The binder covers a mostly helical surface of a bacterial PilZ domain-containing protein, where nonpolar side chains lie among acidic and polar ones. It is an antibody Fv with heavy (HC) and light (LC) chains. All structures and outcomes here are computed, and none has been checked by experiment.

Target: MLKLQYTENGLFMERVSGSVETMVAQRTALVLRAGRSLHLQLGRASFLLPADMPTLAELEVLIWMEQSSQITICLVDLDTVEVSVAGIWVTEQVDAEDGIFLATTPIAIEALIEQLWQQAQKAISSTA

Starting design: VH: EVQLVQSGAEVKKPGESLKISCKGSGYKDRFTLIGWVRQMPGKGLEWMGIIATSLSLTRYSPSFQGQVTISADKSISTAYLQWSSLKASDTAMYYCARQEPNLRGLDFWGQGTLVTVSS VL: DIQMTQSPSSLSASVGDRVTITCRASQSVSKYLNWYQQKPGKAPKLLIYAASNLQSGVPSRFSGSGSGTDFTLTISSLQPEDFATYYCQQSYIPPGTFGQGTKVEVK

In silico complex, binder last:
Amino acid sequence: MLKLQYTENGLFMERVSGSVETMVAQRTALVLRAGRSLHLQLGRASFLLPADMPTLAELEVLIWMEQSSQITICLVDLDTVEVSVAGIWVTEQVDAEDGIFLATTPIAIEALIEQLWQQAQKAISSTA
Amino acid sequence: EVQLVQSGAEVKKPGESLKISCKGSGYKDRFTLIGWVRQMPGKGLEWMGIIATSLSLTRYSPSFQGQVTISADKSISTAYLQWSSLKASDTAMYYCARQEPNLRGLDFWGQGTLVTVSS
Amino acid sequence: DIQMTQSPSSLSASVGDRVTITCRASQSVSKYLNWYQQKPGKAPKLLIYAASNLQSGVPSRFSGSGSGTDFTLTISSLQPEDFATYYCQQSYIPPGTFGQGTKVEVK
């Protein structure tokens, strides 16, 4: 599955093995030992990609081929698209500004999304 | 300009295997979508399936799932339609066509391959 | 699967007539509706894509309209070369279902 972690320092994205149920159970055990509670909410998470990435068209084809409503791509401006994915927010507090999002995307789509995100992050780093 | 050239007409017996081809000129990139369309004698057009050649990903109509295999060889810009065991009811014209990825029209068509299956 | 129903199944017309062919989808296909022309012994040819966009090289007497479930192909003044069979096709979701066709014949 695809794990998105939203922090003050930005979005961290990785593919992780295992089920959503296993990840939630492990997180719940840690939170309860610390005397805290865990909140789960179905929803969507979004992130931005450059609109001119060569492999972005492959993602659009793949979304169509899979007939997935779990993923959408929208132009935000001439240079930027927003990718939105369905999944589960895992937070420790109601109204928390940070948290973990576990995407429920098909395996083929999650691999390409991670690849696109990593490519976009490398391009930002190399221009610094 | 995309051009699609299909393999020649086939005359087969029931139970034989067959693989027909669709070779593209101007298969430029990883974004090529090739669909297969059947037209039985005197009948309309039937969508069989589609392949995204760059992703090696196929989608079949339920009516054709498990009945045919769609594949591609990207190195020679060629898509294939294959039967493991032909039936007399497979007698038809078979077209390949490129689907434009954004607006999704079948904008370039092959000339068709007539397949005749008879005893 | 989305069912595509064309009306009429056939029609007879004279050169110069306005011809209207309709296509109904069993559920919304947004704008993703294409029209094709097929002459005997030939591959189909794309006329209209995304409901109303004219394919390059197609005469301006052809037009398409509609969105959602109800779509129309119009030939404003039928020409001798327009006697053919016409198909609609949805490309909103796989499978990309075709209508059963409309044969336009000389009267």

Numbering runs sequentially along each chain, and residues without an HC or LC label belong to the target.

## Trial 1: HC 104 and LC 93

HC R104→L + LC I93→Y is predicted to weaken binding relative to the starting design. Originally, HC R104 in CDR-H3 lies against W64, and LC I93 in CDR-L3 against Q67. The variant cannot be placed reliably on the target, so the loss cannot be traced to either substitution.

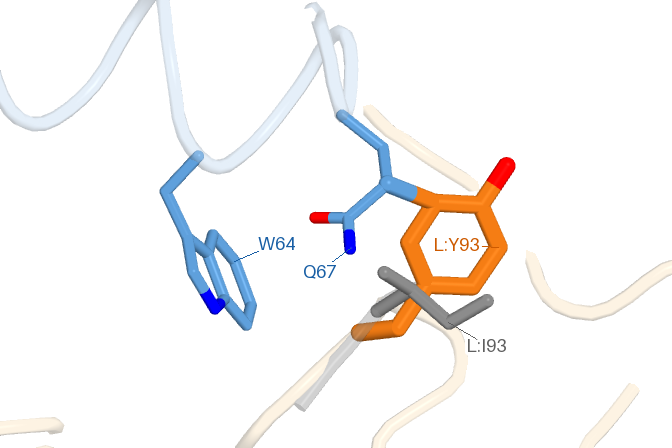
LC I93→Y near the target's W64 and Q67, with the old side chain gray, the new one orange and target residues blue. Dashes in these pictures mark polar contacts in a single prediction; the discussion ignores those that don't recur across predictions.

## Trial 2: HC 59

HC R59→V leaves predicted binding about the same. Valine keeps this CDR-H2 position against M65, although the binder shifts and HC I50 loses its own M65 contact. A positive charge appears dispensable here in the starting design, which remains the best design so far.

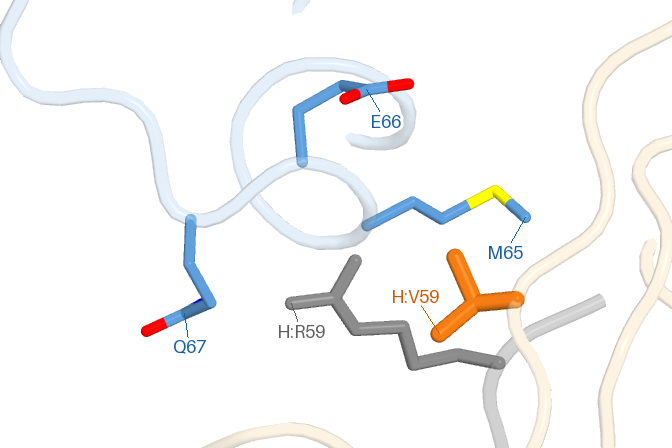
HC R59→V beside the target's M65, E66 and Q67.

## Trial 3: HC 33

With HC L33→W, the design is much less likely to bind, by the model. The CDR-H1 leucine makes a nonpolar contact with V61, whereas the variant has no dependable bound arrangement. The indole ring may be too large for this space.

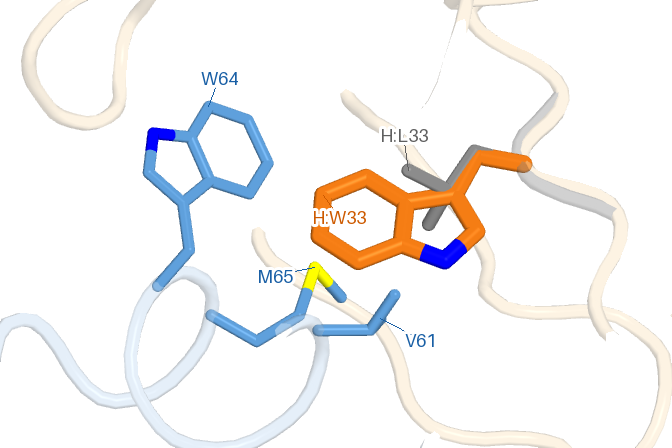
HC L33→W, overlaid on the earlier design's pose, with the target's V61, W64 and M65.

## Trial 4: HC 52

HC A52→L is predicted to strengthen binding. The CDR-H2 alanine only grazes V61 and M65, while leucine rests against V61. The longer side chain probably fills a gap and buries more nonpolar surface. This variant becomes the best design so far.

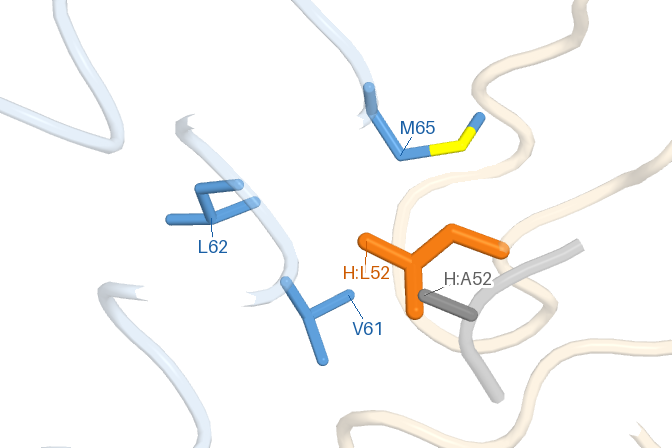
HC A52→L with the target's V61, L62 and M65.

## Trial 5: HC 31 and HC 58

Predicted binding changes little with HC F31→S + HC T58→V. In CDR-H1, phenylalanine's packing against E58 and V61 gives way to serine's slight contact with these and A57. HC 58 merely brushes M65 as either residue. The aromatic ring seems inessential, and neither substitution is kept.

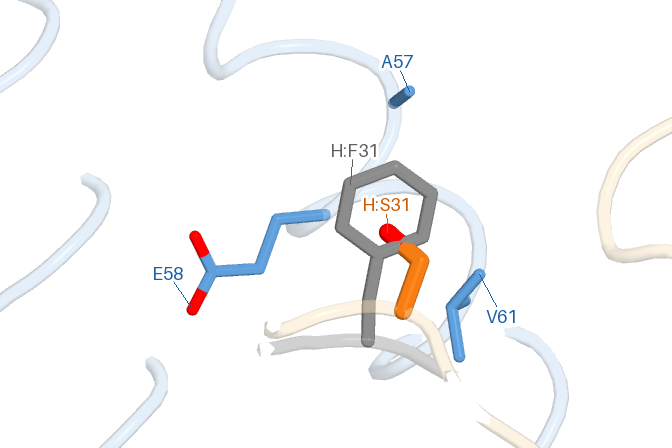
HC F31→S with the target's A57, E58 and V61.

## Trial 6: HC 57

HC L57→I has little effect on predicted binding. This CDR-H2 position trades M65 for L62 and A108. HC F31 gains contact with A57 and HC S54 a hydrogen bond to E58, but HC R30 loses its salt bridge to E58, and HC I50 and HC R59 no longer pack against M65. Gains and losses seem to cancel, and leucine stays.

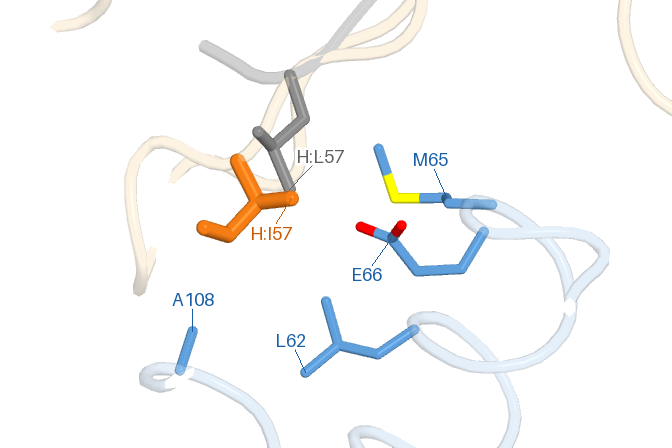
HC L57→I with the target's L62, M65, E66 and A108.

## Trial 7: HC 99 and HC 103

The variant HC Q99→M + HC L103→H, both in CDR-H3, is predicted to bind about as tightly as the best design so far. Methionine keeps glutamine's contact with W64 and adds V61, while HC 103 has no consistent contact before or after. HC R59 gains a hydrogen bond to Q67 as LC I93 loses its packing there. The pair is not carried forward.

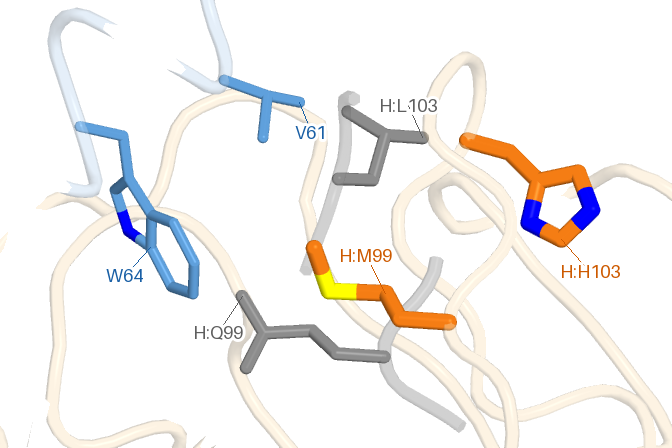
HC Q99→M + HC L103→H with the target's V61 and W64.

## Trial 8: HC 33

HC L33→F is predicted to weaken binding. Phenylalanine retains leucine's contacts with V61 and M65 and also reaches W64. At Q67, LC P94 gains a backbone hydrogen bond and LC I93 loses contact. These changes do not clearly explain the result, though crowding by a ring would also fit the tryptophan variant.

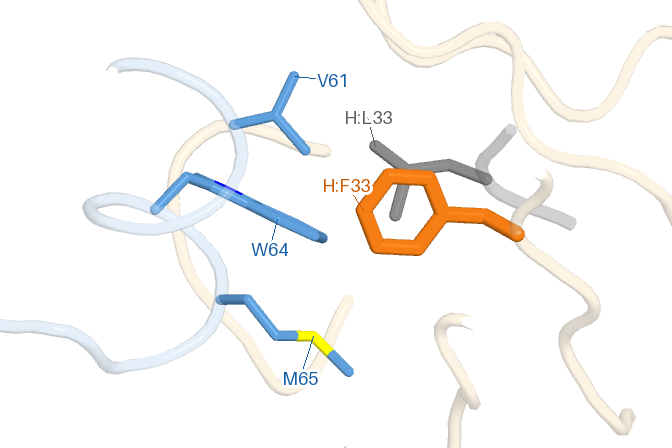
HC L33→F with the target's V61, W64 and M65.

## Trial 9: HC 99 and LC 92

HC Q99→E + LC Y92→W makes the design far less likely to bind, by the model. Beforehand, HC Q99 packs against W64, and LC Y92 in CDR-L3 forms a backbone hydrogen bond to it. No reliable complex emerges afterward. The pair brings both charge and bulk near W64, and this trial cannot separate their effects.

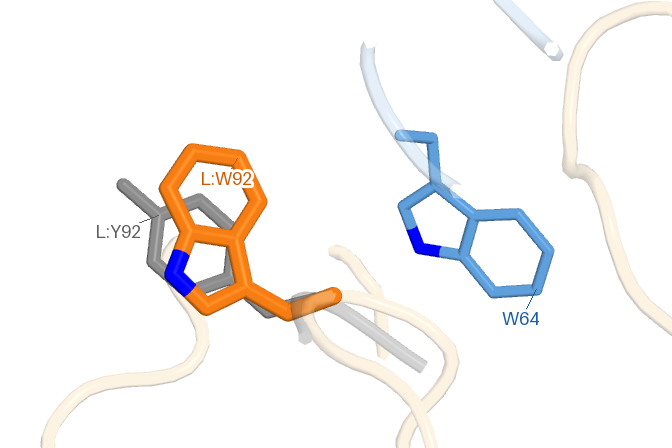
LC Y92→W with the target's W64.

## Trial 10: LC 94

LC P94→D is predicted to weaken binding sharply. The CDR-L3 proline sits against W64 and Q67, while the variant has no convincing placement. Aspartate probably gives up both the proline ring's nonpolar surface and its restraint on the loop, and its charge would be costly to bury.

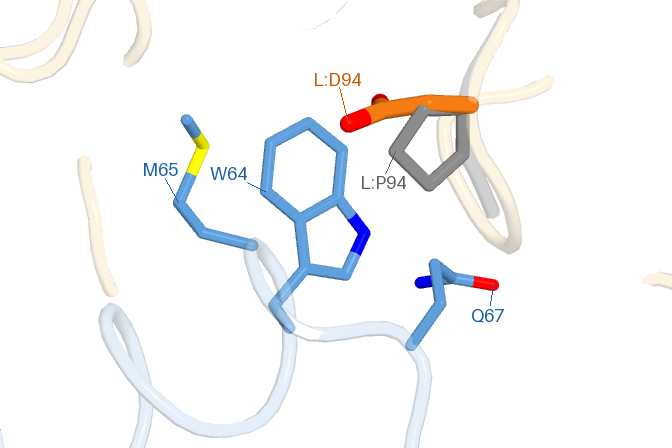
LC P94→D, overlaid on the earlier design's pose, with the target's W64, M65 and Q67.

## Trial 11: HC 59

With HC R59→Y, the design is predicted to bind more weakly. In the best design so far, arginine hydrogen-bonds to the M65 backbone and lies against M65 and Q67. Tyrosine keeps only Q67, and HC I50 also loses M65. Since valine held on to M65 and was tolerated earlier, that contact may matter more than the charge.

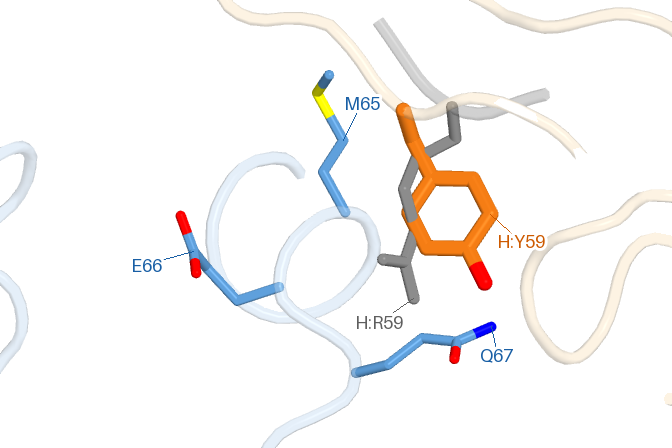
HC R59→Y with the target's M65, E66 and Q67.

## Trial 12: HC 57 and HC 99

HC L57→H + HC Q99→E is predicted to strengthen binding. Histidine keeps leucine's contact with M65, extends to L62 and A108, and hydrogen-bonds to E66. Glutamate gives up glutamine's W64 contact and finds no stable replacement. HC R30 now packs against P54 and hydrogen-bonds to its backbone, and HC F31 reaches A57. Meanwhile, HC I50 loses M65, HC R59 loses Q67, and LC S91 loses its backbone hydrogen bond to W64.

A polar ring plausibly suits this border between nonpolar and acidic residues, but neither substitution is tested alone. Glutamate at HC 99 is evidently tolerable here, which casts suspicion on LC Y92→W in trial 9. Both substitutions enter the best design so far.

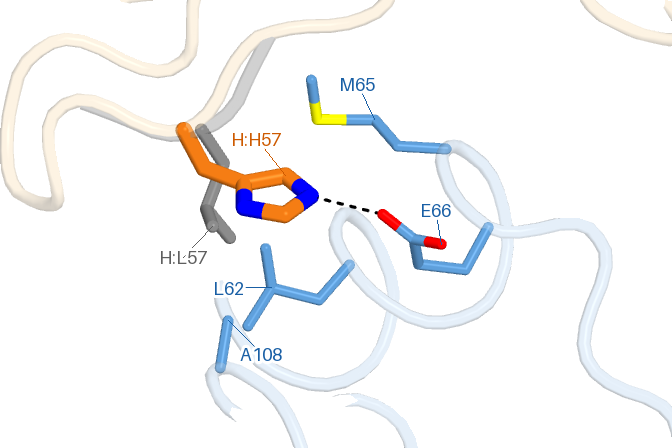
HC L57→H, with the old binder overlaid on the new pose, beside the target's L62, M65, E66 and A108.

## Trial 13: HC 31 and HC 57

The variant HC F31→R + HC H57→W is predicted to bind more weakly. Arginine keeps phenylalanine's contacts with A57 and V61 but loses E58, despite its opposite charge. Tryptophan preserves histidine's contacts, including the hydrogen bond, and adds packing against E66. HC R30 loses its hydrogen bond to the P54 backbone. The lost contacts may explain the decline, but neither substitution can be singled out.

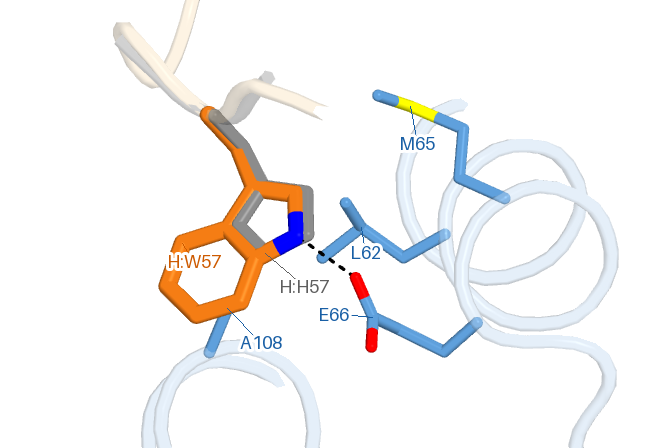
HC H57→W with the target's L62, M65, E66 and A108.

## Trial 14: HC 31 and LC 93

With HC F31→I + LC I93→Q, the design is more likely to bind, by the model. Isoleucine at HC 31 keeps A57 and E58 but no longer packs against V61. LC 93 stays against Q67, and HC H57 loses A108. Glutamine may suit its polar neighbor better, although the contacts do not explain the gain. The pair is carried forward.

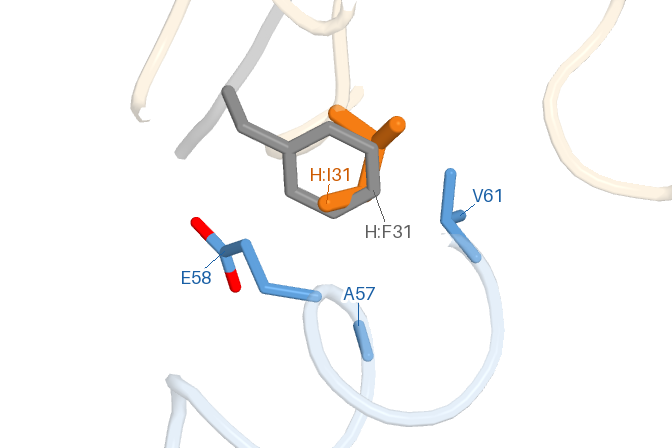
HC F31→I with the target's A57, E58 and V61.

## Trial 15: HC 33

HC L33→F is now predicted to weaken binding severely. Leucine rests against V61 in the best design so far, and the variant cannot be positioned with any certainty. Phenylalanine thus fares poorly in both backgrounds, supporting the inference that this space is too tight for a ring.

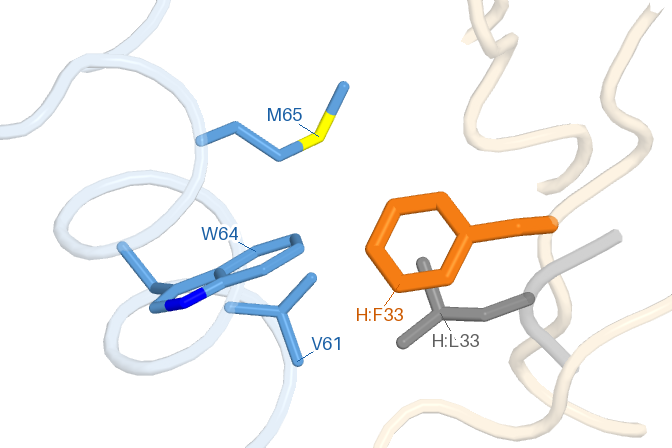
HC L33→F with the target's V61, W64 and M65.

## The final design

The best design overall comes from trial 14 and carries HC F31→I + HC A52→L + HC L57→H + HC Q99→E + LC I93→Q. It is predicted to bind much more tightly than the starting design, though confidence in the modelled interface is moderate.

Final design: VH: EVQLVQSGAEVKKPGESLKISCKGSGYKDRITLIGWVRQMPGKGLEWMGIILTSLSHTRYSPSFQGQVTISADKSISTAYLQWSSLKASDTAMYYCAREEPNLRGLDFWGQGTLVTVSS VL: DIQMTQSPSSLSASVGDRVTITCRASQSVSKYLNWYQQKPGKAPKLLIYAASNLQSGVPSRFSGSGSGTDFTLTISSLQPEDFATYYCQQSYQPPGTFGQGTKVEVK

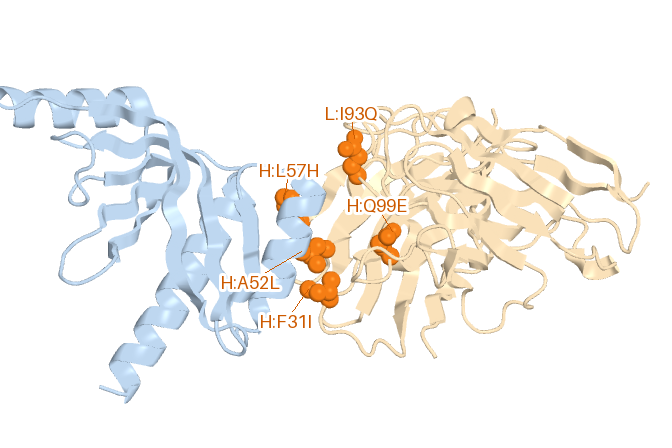
The whole final complex, with the target pale blue, the binder pale orange and side chains that differ from the start as orange spheres.

## What the predictions favor

The predictions favor medium-sized aliphatic side chains over the target's V61, L62 and M65. Leucine at HC 52 is the only gain isolated to one substitution, and it works alongside HC L33 and HC L55. W64 is covered by HC I50, HC L103 and LC P94, with a backbone hydrogen bond from LC Y92.

Around this core, the favored design offers polar partners: HC R30 and HC S54 for E58, HC H57 for E66, and HC R59 for the M65 backbone. HC I31, LC Q93 and HC E99 are supported, like HC H57, only as members of pairs.

The predictions argue against aromatic rings at HC 33, tyrosine at HC 59 and aspartate in place of LC P94. The paired trials also call for caution with tryptophan at LC 92 or HC 57, arginine at HC 31, leucine at HC 104 and tyrosine at LC 93. Added bulk appears to help where it fills a nonpolar gap, and to offer little where a side chain already fits.